How do you grip a patch made mostly of loops, where acidic side chains sit among histidines, aromatic rings and exposed backbone? Charges need partners and rings favor nonpolar company, all within a small area. That is the problem this bacterial rubredoxin-like domain-containing protein poses for an antibody Fv. Every structure and every verdict on binding here is computed, not measured.

Target: MWYCRVCGLEYDYSPWGGDERTPDHSICECCGIEFGYEDHTISSTRNYRQQWLSAGSKWFDPKRRPNNWDVSSQLGQVPISYR

Starting Fv: VH: EVQLVESGGGLIQPGGSLRLSCAASGLTLEFYPISWVRQAPGKGLEWVSVIPDDGSTYYADSVKGRFTISRDNSKNTLYLQMNSLRAEDTAVYYCARPSQLENSWGQGTLVTVSS VL: DIQMTQSPSSLSASVGDRVTITCQASQDIGRKLNWYQQKPGKAPKLLIYDASKLHTGVPSRFSGSGSGTDFTFTISSLQPEDIATYYCQQSYGYRRTFGQGTRLEIK

Numbering runs sequentially along each chain, without an antibody scheme. Initially, heavy-chain CDR-H1 and CDR-H2 cover the target from Y37 to N47, light-chain CDR-L3 meets H25, E34, G36, Y37 and H40, and light-chain Y49 rests on target I27 and F60. Each candidate is compared with the parent sequence, meaning the best design so far.

The heavy-chain D54E variant's predicted binding falls far below the parent sequence's. In CDR-H2, D54 lies against target H40 and hydrogen-bonds to it. Glutamate keeps the charge, so its extra length may be the trouble, but the variant cannot be placed reliably on the target.

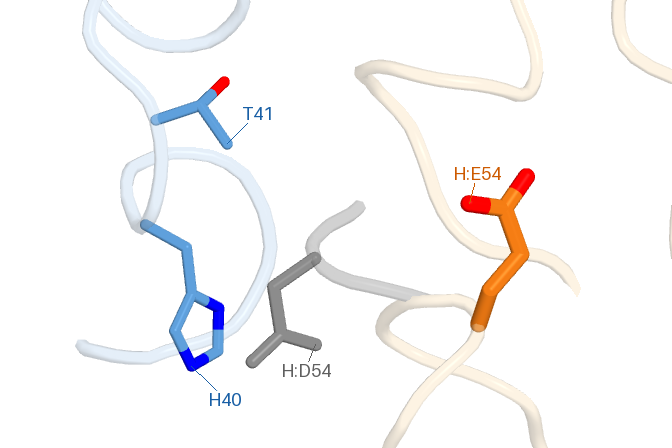
Heavy-chain D54E laid onto the parent's pose, with the old side chain gray, the new one orange, and target H40 and T41 blue. In every panel, a dashed line is a polar contact in that particular model; the text counts only contacts that most of the models share.

Light-chain G93T gives roughly equal predicted affinity. Either residue at this CDR-L3 position only grazes target H25, so threonine probably has little to engage or disturb. The parent stays.

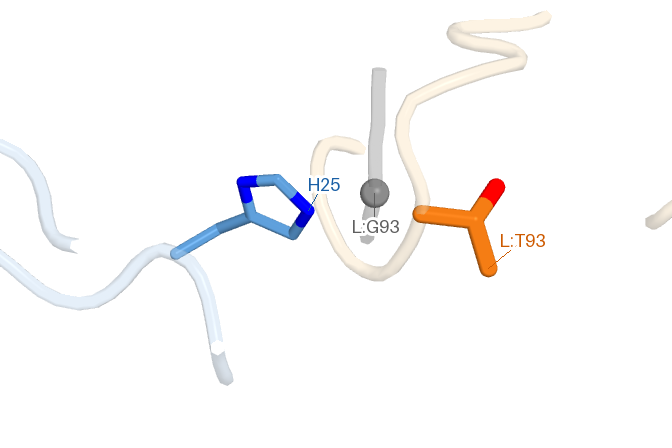
Light-chain G93T beside target H25.

Against the target, the heavy-chain P52E form is predicted to perform worse than the parent. This CDR-H2 proline skims target G36, Y37 and H40. Glutamate settles against H40, but neighboring heavy-chain D53 loses its hydrogen bond to the target T41 backbone. Another carboxylate may also be unwelcome near this acidic loop.

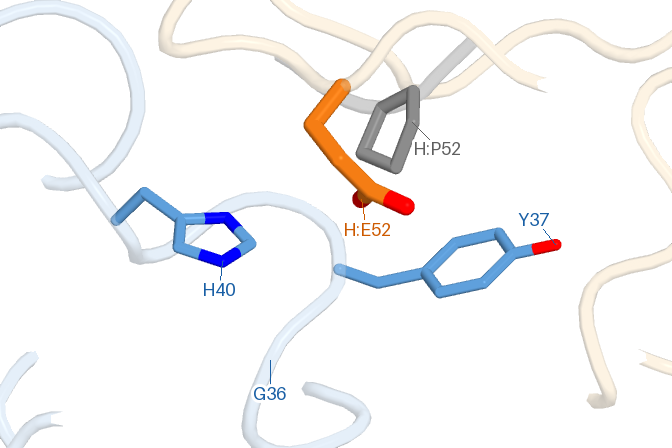
Heavy-chain P52E with target G36, Y37 and H40.

With heavy-chain E30N+P33K, the Fv is expected to bind far more weakly. In CDR-H1, E30 hardly reaches target S44, whereas P33 sits against Y37 and E38. That makes P33K the likelier culprit, though the swaps come together and yield no dependable complex.

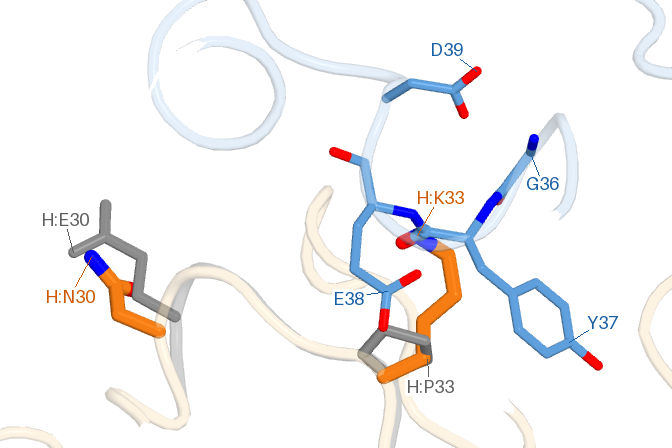
Heavy-chain E30N+P33K with target G36 through D39.

Should light-chain Y94R be made, predicted recognition deteriorates sharply. This CDR-L3 tyrosine contacts target H25, G36, Y37 and H40, hydrogen-bonding to H40 and the G36 backbone. Arginine presumably fails to reproduce that fit, but its placement is uncertain.

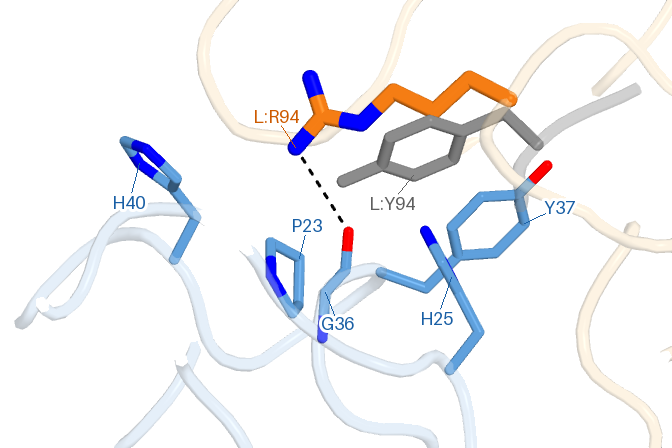
Light-chain Y94R among target P23, H25, G36, Y37 and H40.

Compared with the parent, heavy-chain D53L+R97L shows a large loss of computed affinity. D53 in CDR-H2 hydrogen-bonds to target H40 and S44 and to the H40 and T41 backbone, while R97 in CDR-H3 forms a salt bridge with target E38. Leucine side chains can do neither job. No trustworthy pose emerges, and the blame cannot be divided.

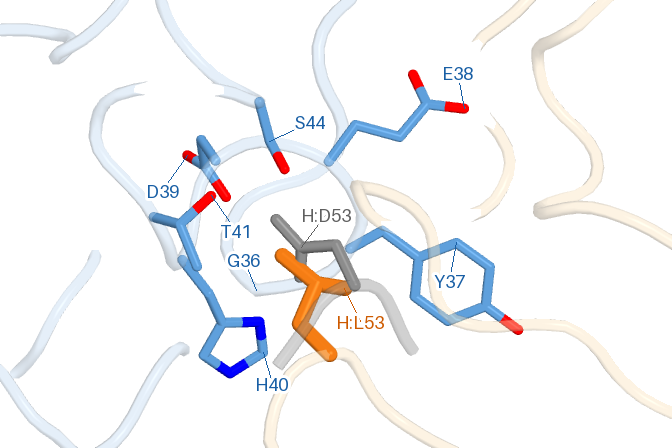
Heavy-chain D53L laid onto the parent's pose, with target G36 through T41 and S44.

The heavy-chain V50Y candidate's modelled binding parallels the parent's. Tyrosine at this CDR-H2 position leans on target Y37, which valine only brushes. Meanwhile, heavy-chain D53 trades contacts with target E38 and the H40 backbone for new ones with T41, perhaps cancelling any benefit. Valine stays.

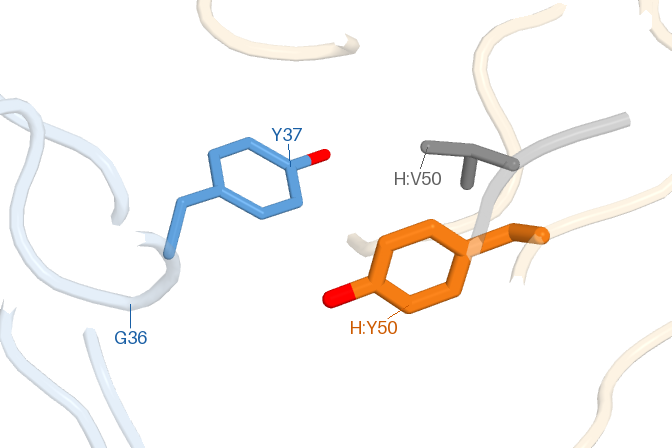
Heavy-chain V50Y near target G36 and Y37.

Heavy-chain F31H+D54W brings a large predicted affinity loss. F31 in CDR-H1 lies on the target's helical S43, S44 and N47, and D54 bonds to H40. A more polar ring at one site or a bulky one at the other could be responsible; the modelled complex is too uncertain to say.

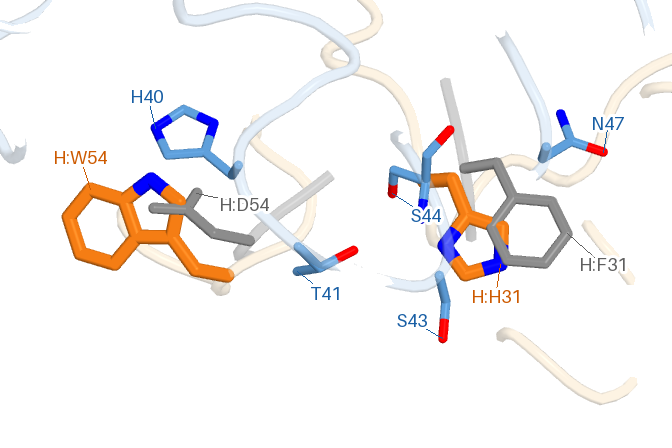
Heavy-chain F31H+D54W laid onto the parent's pose, with target H40, T41, S43, S44 and N47.

The heavy-chain P52L form is predicted to perform far better against the target, and it becomes the parent sequence. Where proline makes only glancing contact, leucine presses against target Y37. Heavy-chain L101 also picks up target G32. A nonpolar side chain long enough to cover the tyrosine ring plausibly explains the gain.

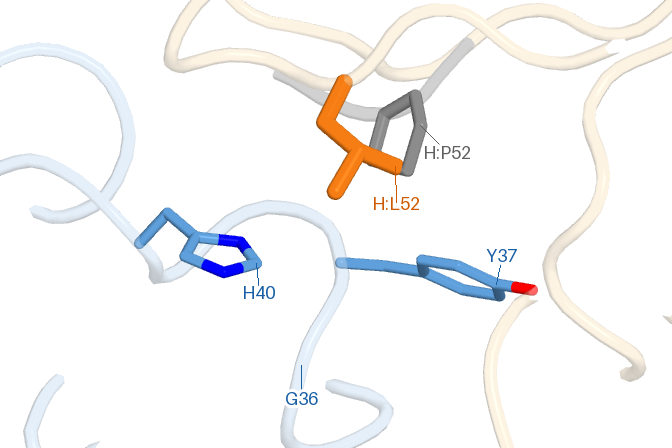
Heavy-chain P52L with target G36, Y37 and H40.

Take heavy-chain P98L: this candidate is expected to bind about as strongly as the new parent. The CDR-H3 swap loosens contact with target Y37, while heavy-chain Q100 gains a hydrogen bond to target E34 and light-chain K32 meets H25. These shifts may balance out, and proline is kept.

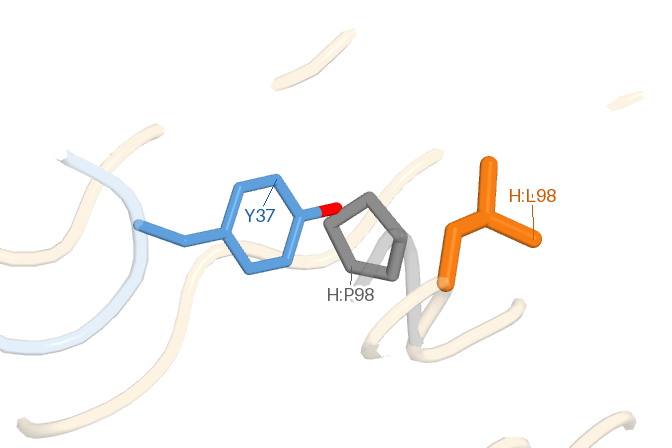
Heavy-chain P98L beside target Y37.

Make heavy-chain L52F, and modelled recognition deteriorates greatly. Phenylalanine keeps target Y37 and adds H40, but heavy-chain D53 shifts toward target T41, losing its packing against H40 and S44 and its bond to the H40 backbone. The larger ring seems to crowd its neighbor.

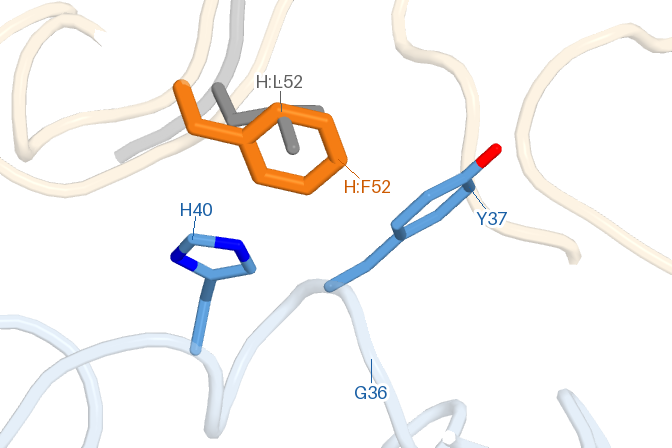
Heavy-chain L52F with target G36, Y37 and H40.

Relative to the parent, heavy-chain P33K alone shows a large loss of predicted affinity. Lysine stays against target Y37 and hydrogen-bonds to H40 and the G36 and Y37 backbone. However, proline's contact with E38 goes, as does heavy-chain D53's bond to the target H40 backbone. The new bonds probably cannot repay the cost of stripping water from a charge and loosening the loop.

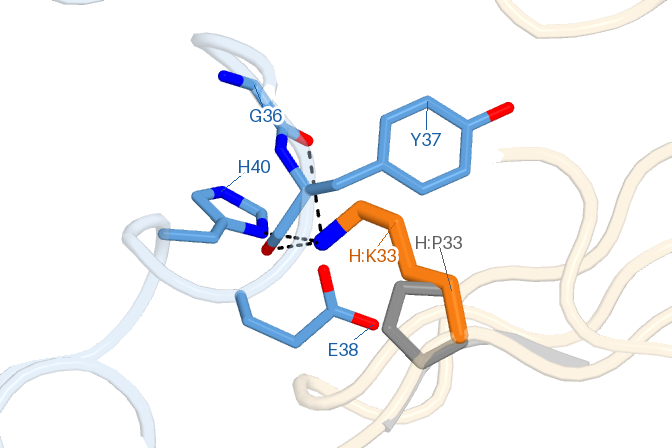
Heavy-chain P33K with target G36, Y37, E38 and H40.

In computed binding, the light-chain S91E variant badly underperforms the parent. This CDR-L3 serine scarcely contacts target H25, whereas glutamate puts a negative charge near target E34. Repulsion is the likely cause, and light-chain R96 also loses its hydrogen bond to target H25.

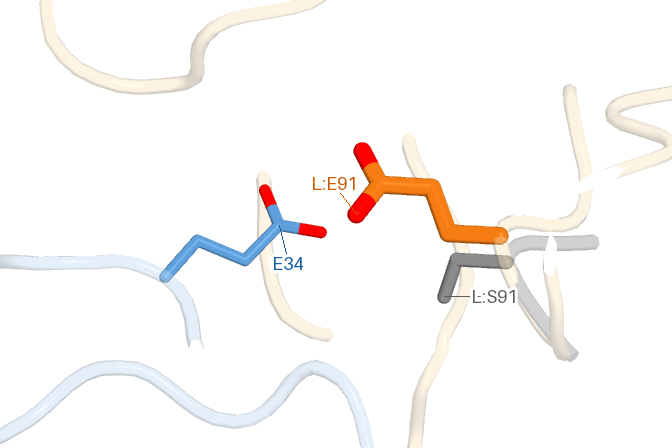
Light-chain S91E near target E34.

Heavy-chain L52I yields a predicted affinity loss. Isoleucine gives up the packing on target Y37 and only brushes H40. Since the two residues are isomers, shape appears to matter: branching next to the backbone may put the bulk out of the ring's reach.

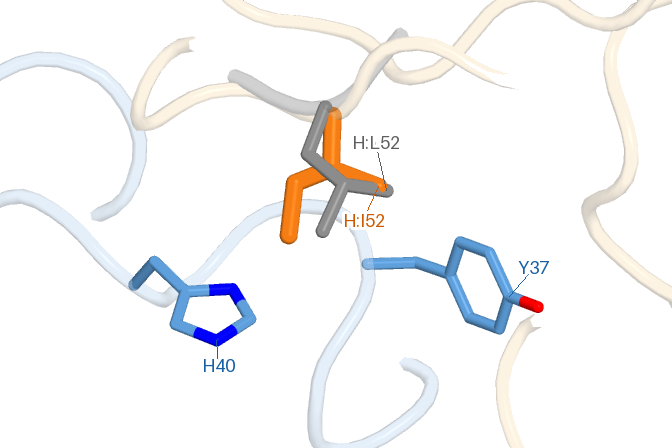
Heavy-chain L52I with target Y37 and H40.

The heavy-chain Q100Y form is modelled to perform on a par with the parent. Q100 bonds through its backbone to target E34; tyrosine instead lies on I27 and F60 and bonds to the G32 backbone. Adjacent heavy-chain L101 loses target G32 and F60, so one CDR-H3 residue may simply be taking over from another. The swap is not kept.

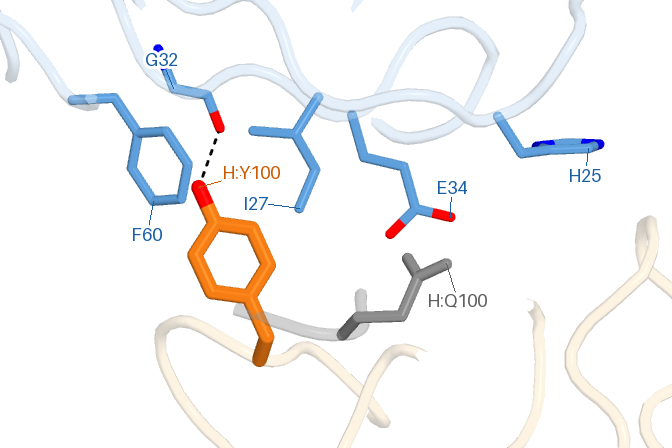
Heavy-chain Q100Y with target H25, I27, G32, E34 and F60.

With heavy-chain L101V + light-chain Y94K, the Fv is expected to bind more strongly, and both swaps enter the parent sequence. Valine keeps target G32 and F60 but releases I27. Lysine keeps H25 and Y37 without tyrosine's hydrogen bonds. Elsewhere, heavy-chain L52, D53 and Q100 gain contact with target H40, E38 and F60, respectively. The interface may settle better overall, but neither swap can take the credit alone. Given Y94R's result on an earlier parent, positive charge is not a sufficient explanation.

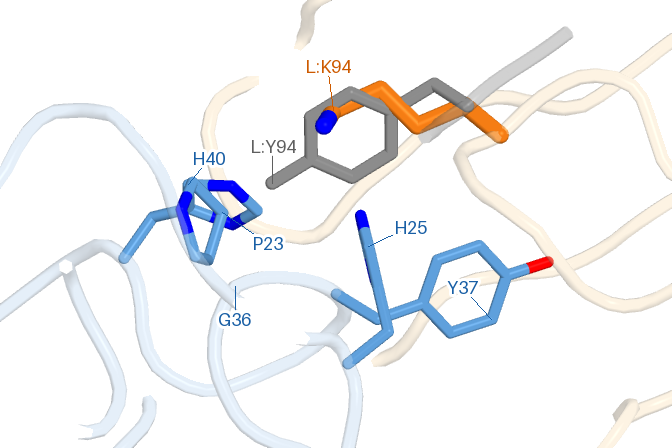
Light-chain Y94K among target P23, H25, G36, Y37 and H40.

If light-chain G93S+R96Y is introduced, predicted recognition deteriorates steeply. In CDR-L3, G93 just skirts target H25 and Y37, while R96 forms a salt bridge with E34 and rests on Y37. Losing that charge pair is the natural suspect, although the swaps are not separated and the pose is unresolved.

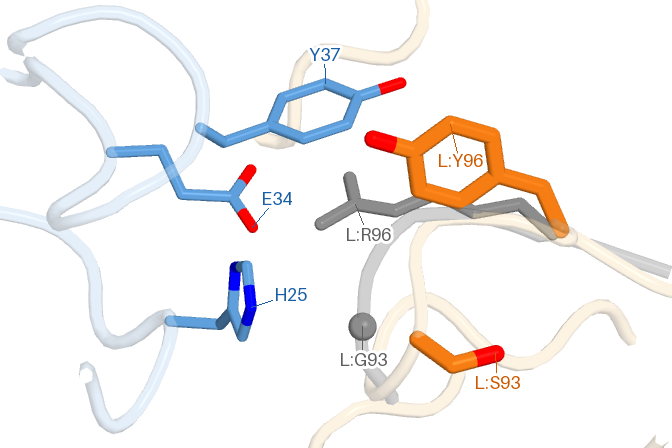
Light-chain G93S+R96Y laid onto the parent's pose, with target H25, E34 and Y37.

Compared with the parent, the candidate carrying light-chain Y92S shows a gain in predicted affinity and is carried forward. This CDR-L3 tyrosine has no consistent target contact, and serine only grazes H25. Light-chain R96 regains its hydrogen bond to target H25, while heavy-chain R97 loses its salt bridge to target E38. The contacts do not clearly explain the gain.

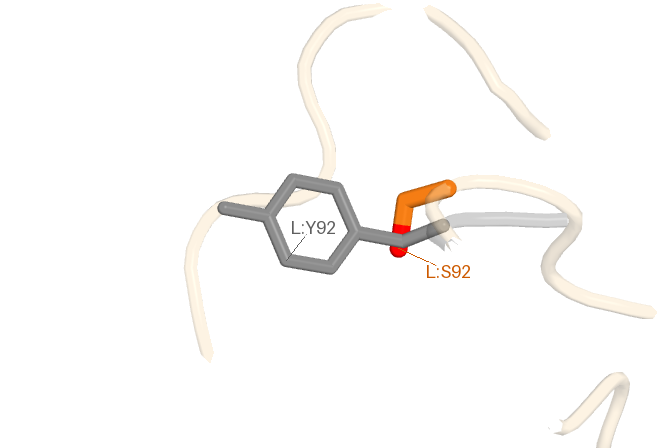
Light-chain Y92S, with no target residue close enough to draw.

The best design overall combines heavy-chain P52L+L101V with light-chain Y92S+Y94K. It is predicted to bind far better than the starting Fv, and its interface is modelled with confidence.

Final Fv: VH: EVQLVESGGGLIQPGGSLRLSCAASGLTLEFYPISWVRQAPGKGLEWVSVILDDGSTYYADSVKGRFTISRDNSKNTLYLQMNSLRAEDTAVYYCARPSQVENSWGQGTLVTVSS VL: DIQMTQSPSSLSASVGDRVTITCQASQDIGRKLNWYQQKPGKAPKLLIYDASKLHTGVPSRFSGSGSGTDFTFTISSLQPEDIATYYCQQSSGKRRTFGQGTRLEIK

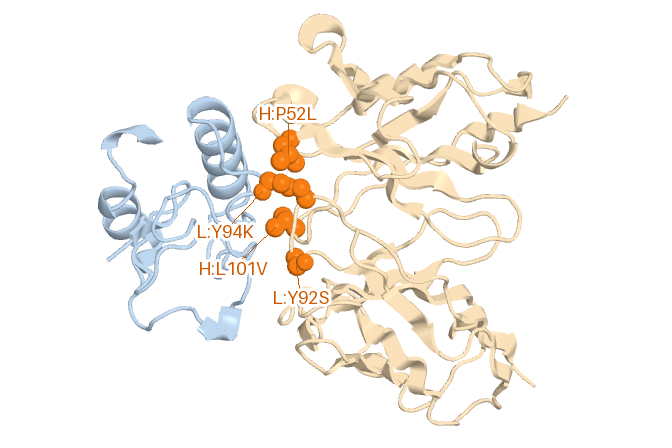
The final complex, with the target pale blue, the Fv pale orange, and side chains that differ from the start as orange spheres.

For this target, the predictions favor snug nonpolar cover of Y37 alongside precise polar contacts around H40. On the heavy chain, that means proline at 33, leucine at 52, and aspartates at 53 and 54, with D53 free to bond to target H40, T41 and S44. Heavy-chain F31 and Y32 hold the target's helix, while heavy-chain Q100 and V101 and light-chain Y49 cover the patch around target F60. In CDR-L3, the predictions favor keeping light-chain R96 opposite target E34 and placing a small serine at 92; lysine at 94 is supported only together with heavy-chain V101.

They argue against acids at heavy-chain 52 or light-chain 91, phenylalanine or isoleucine in place of heavy-chain L52, a longer acid at heavy-chain 54, lysine at heavy-chain 33, and arginine at light-chain 94. Extra bulk at heavy-chain 50, 98 or 100 leaves predicted binding about level, so weigh any new contact against what its neighbors give up.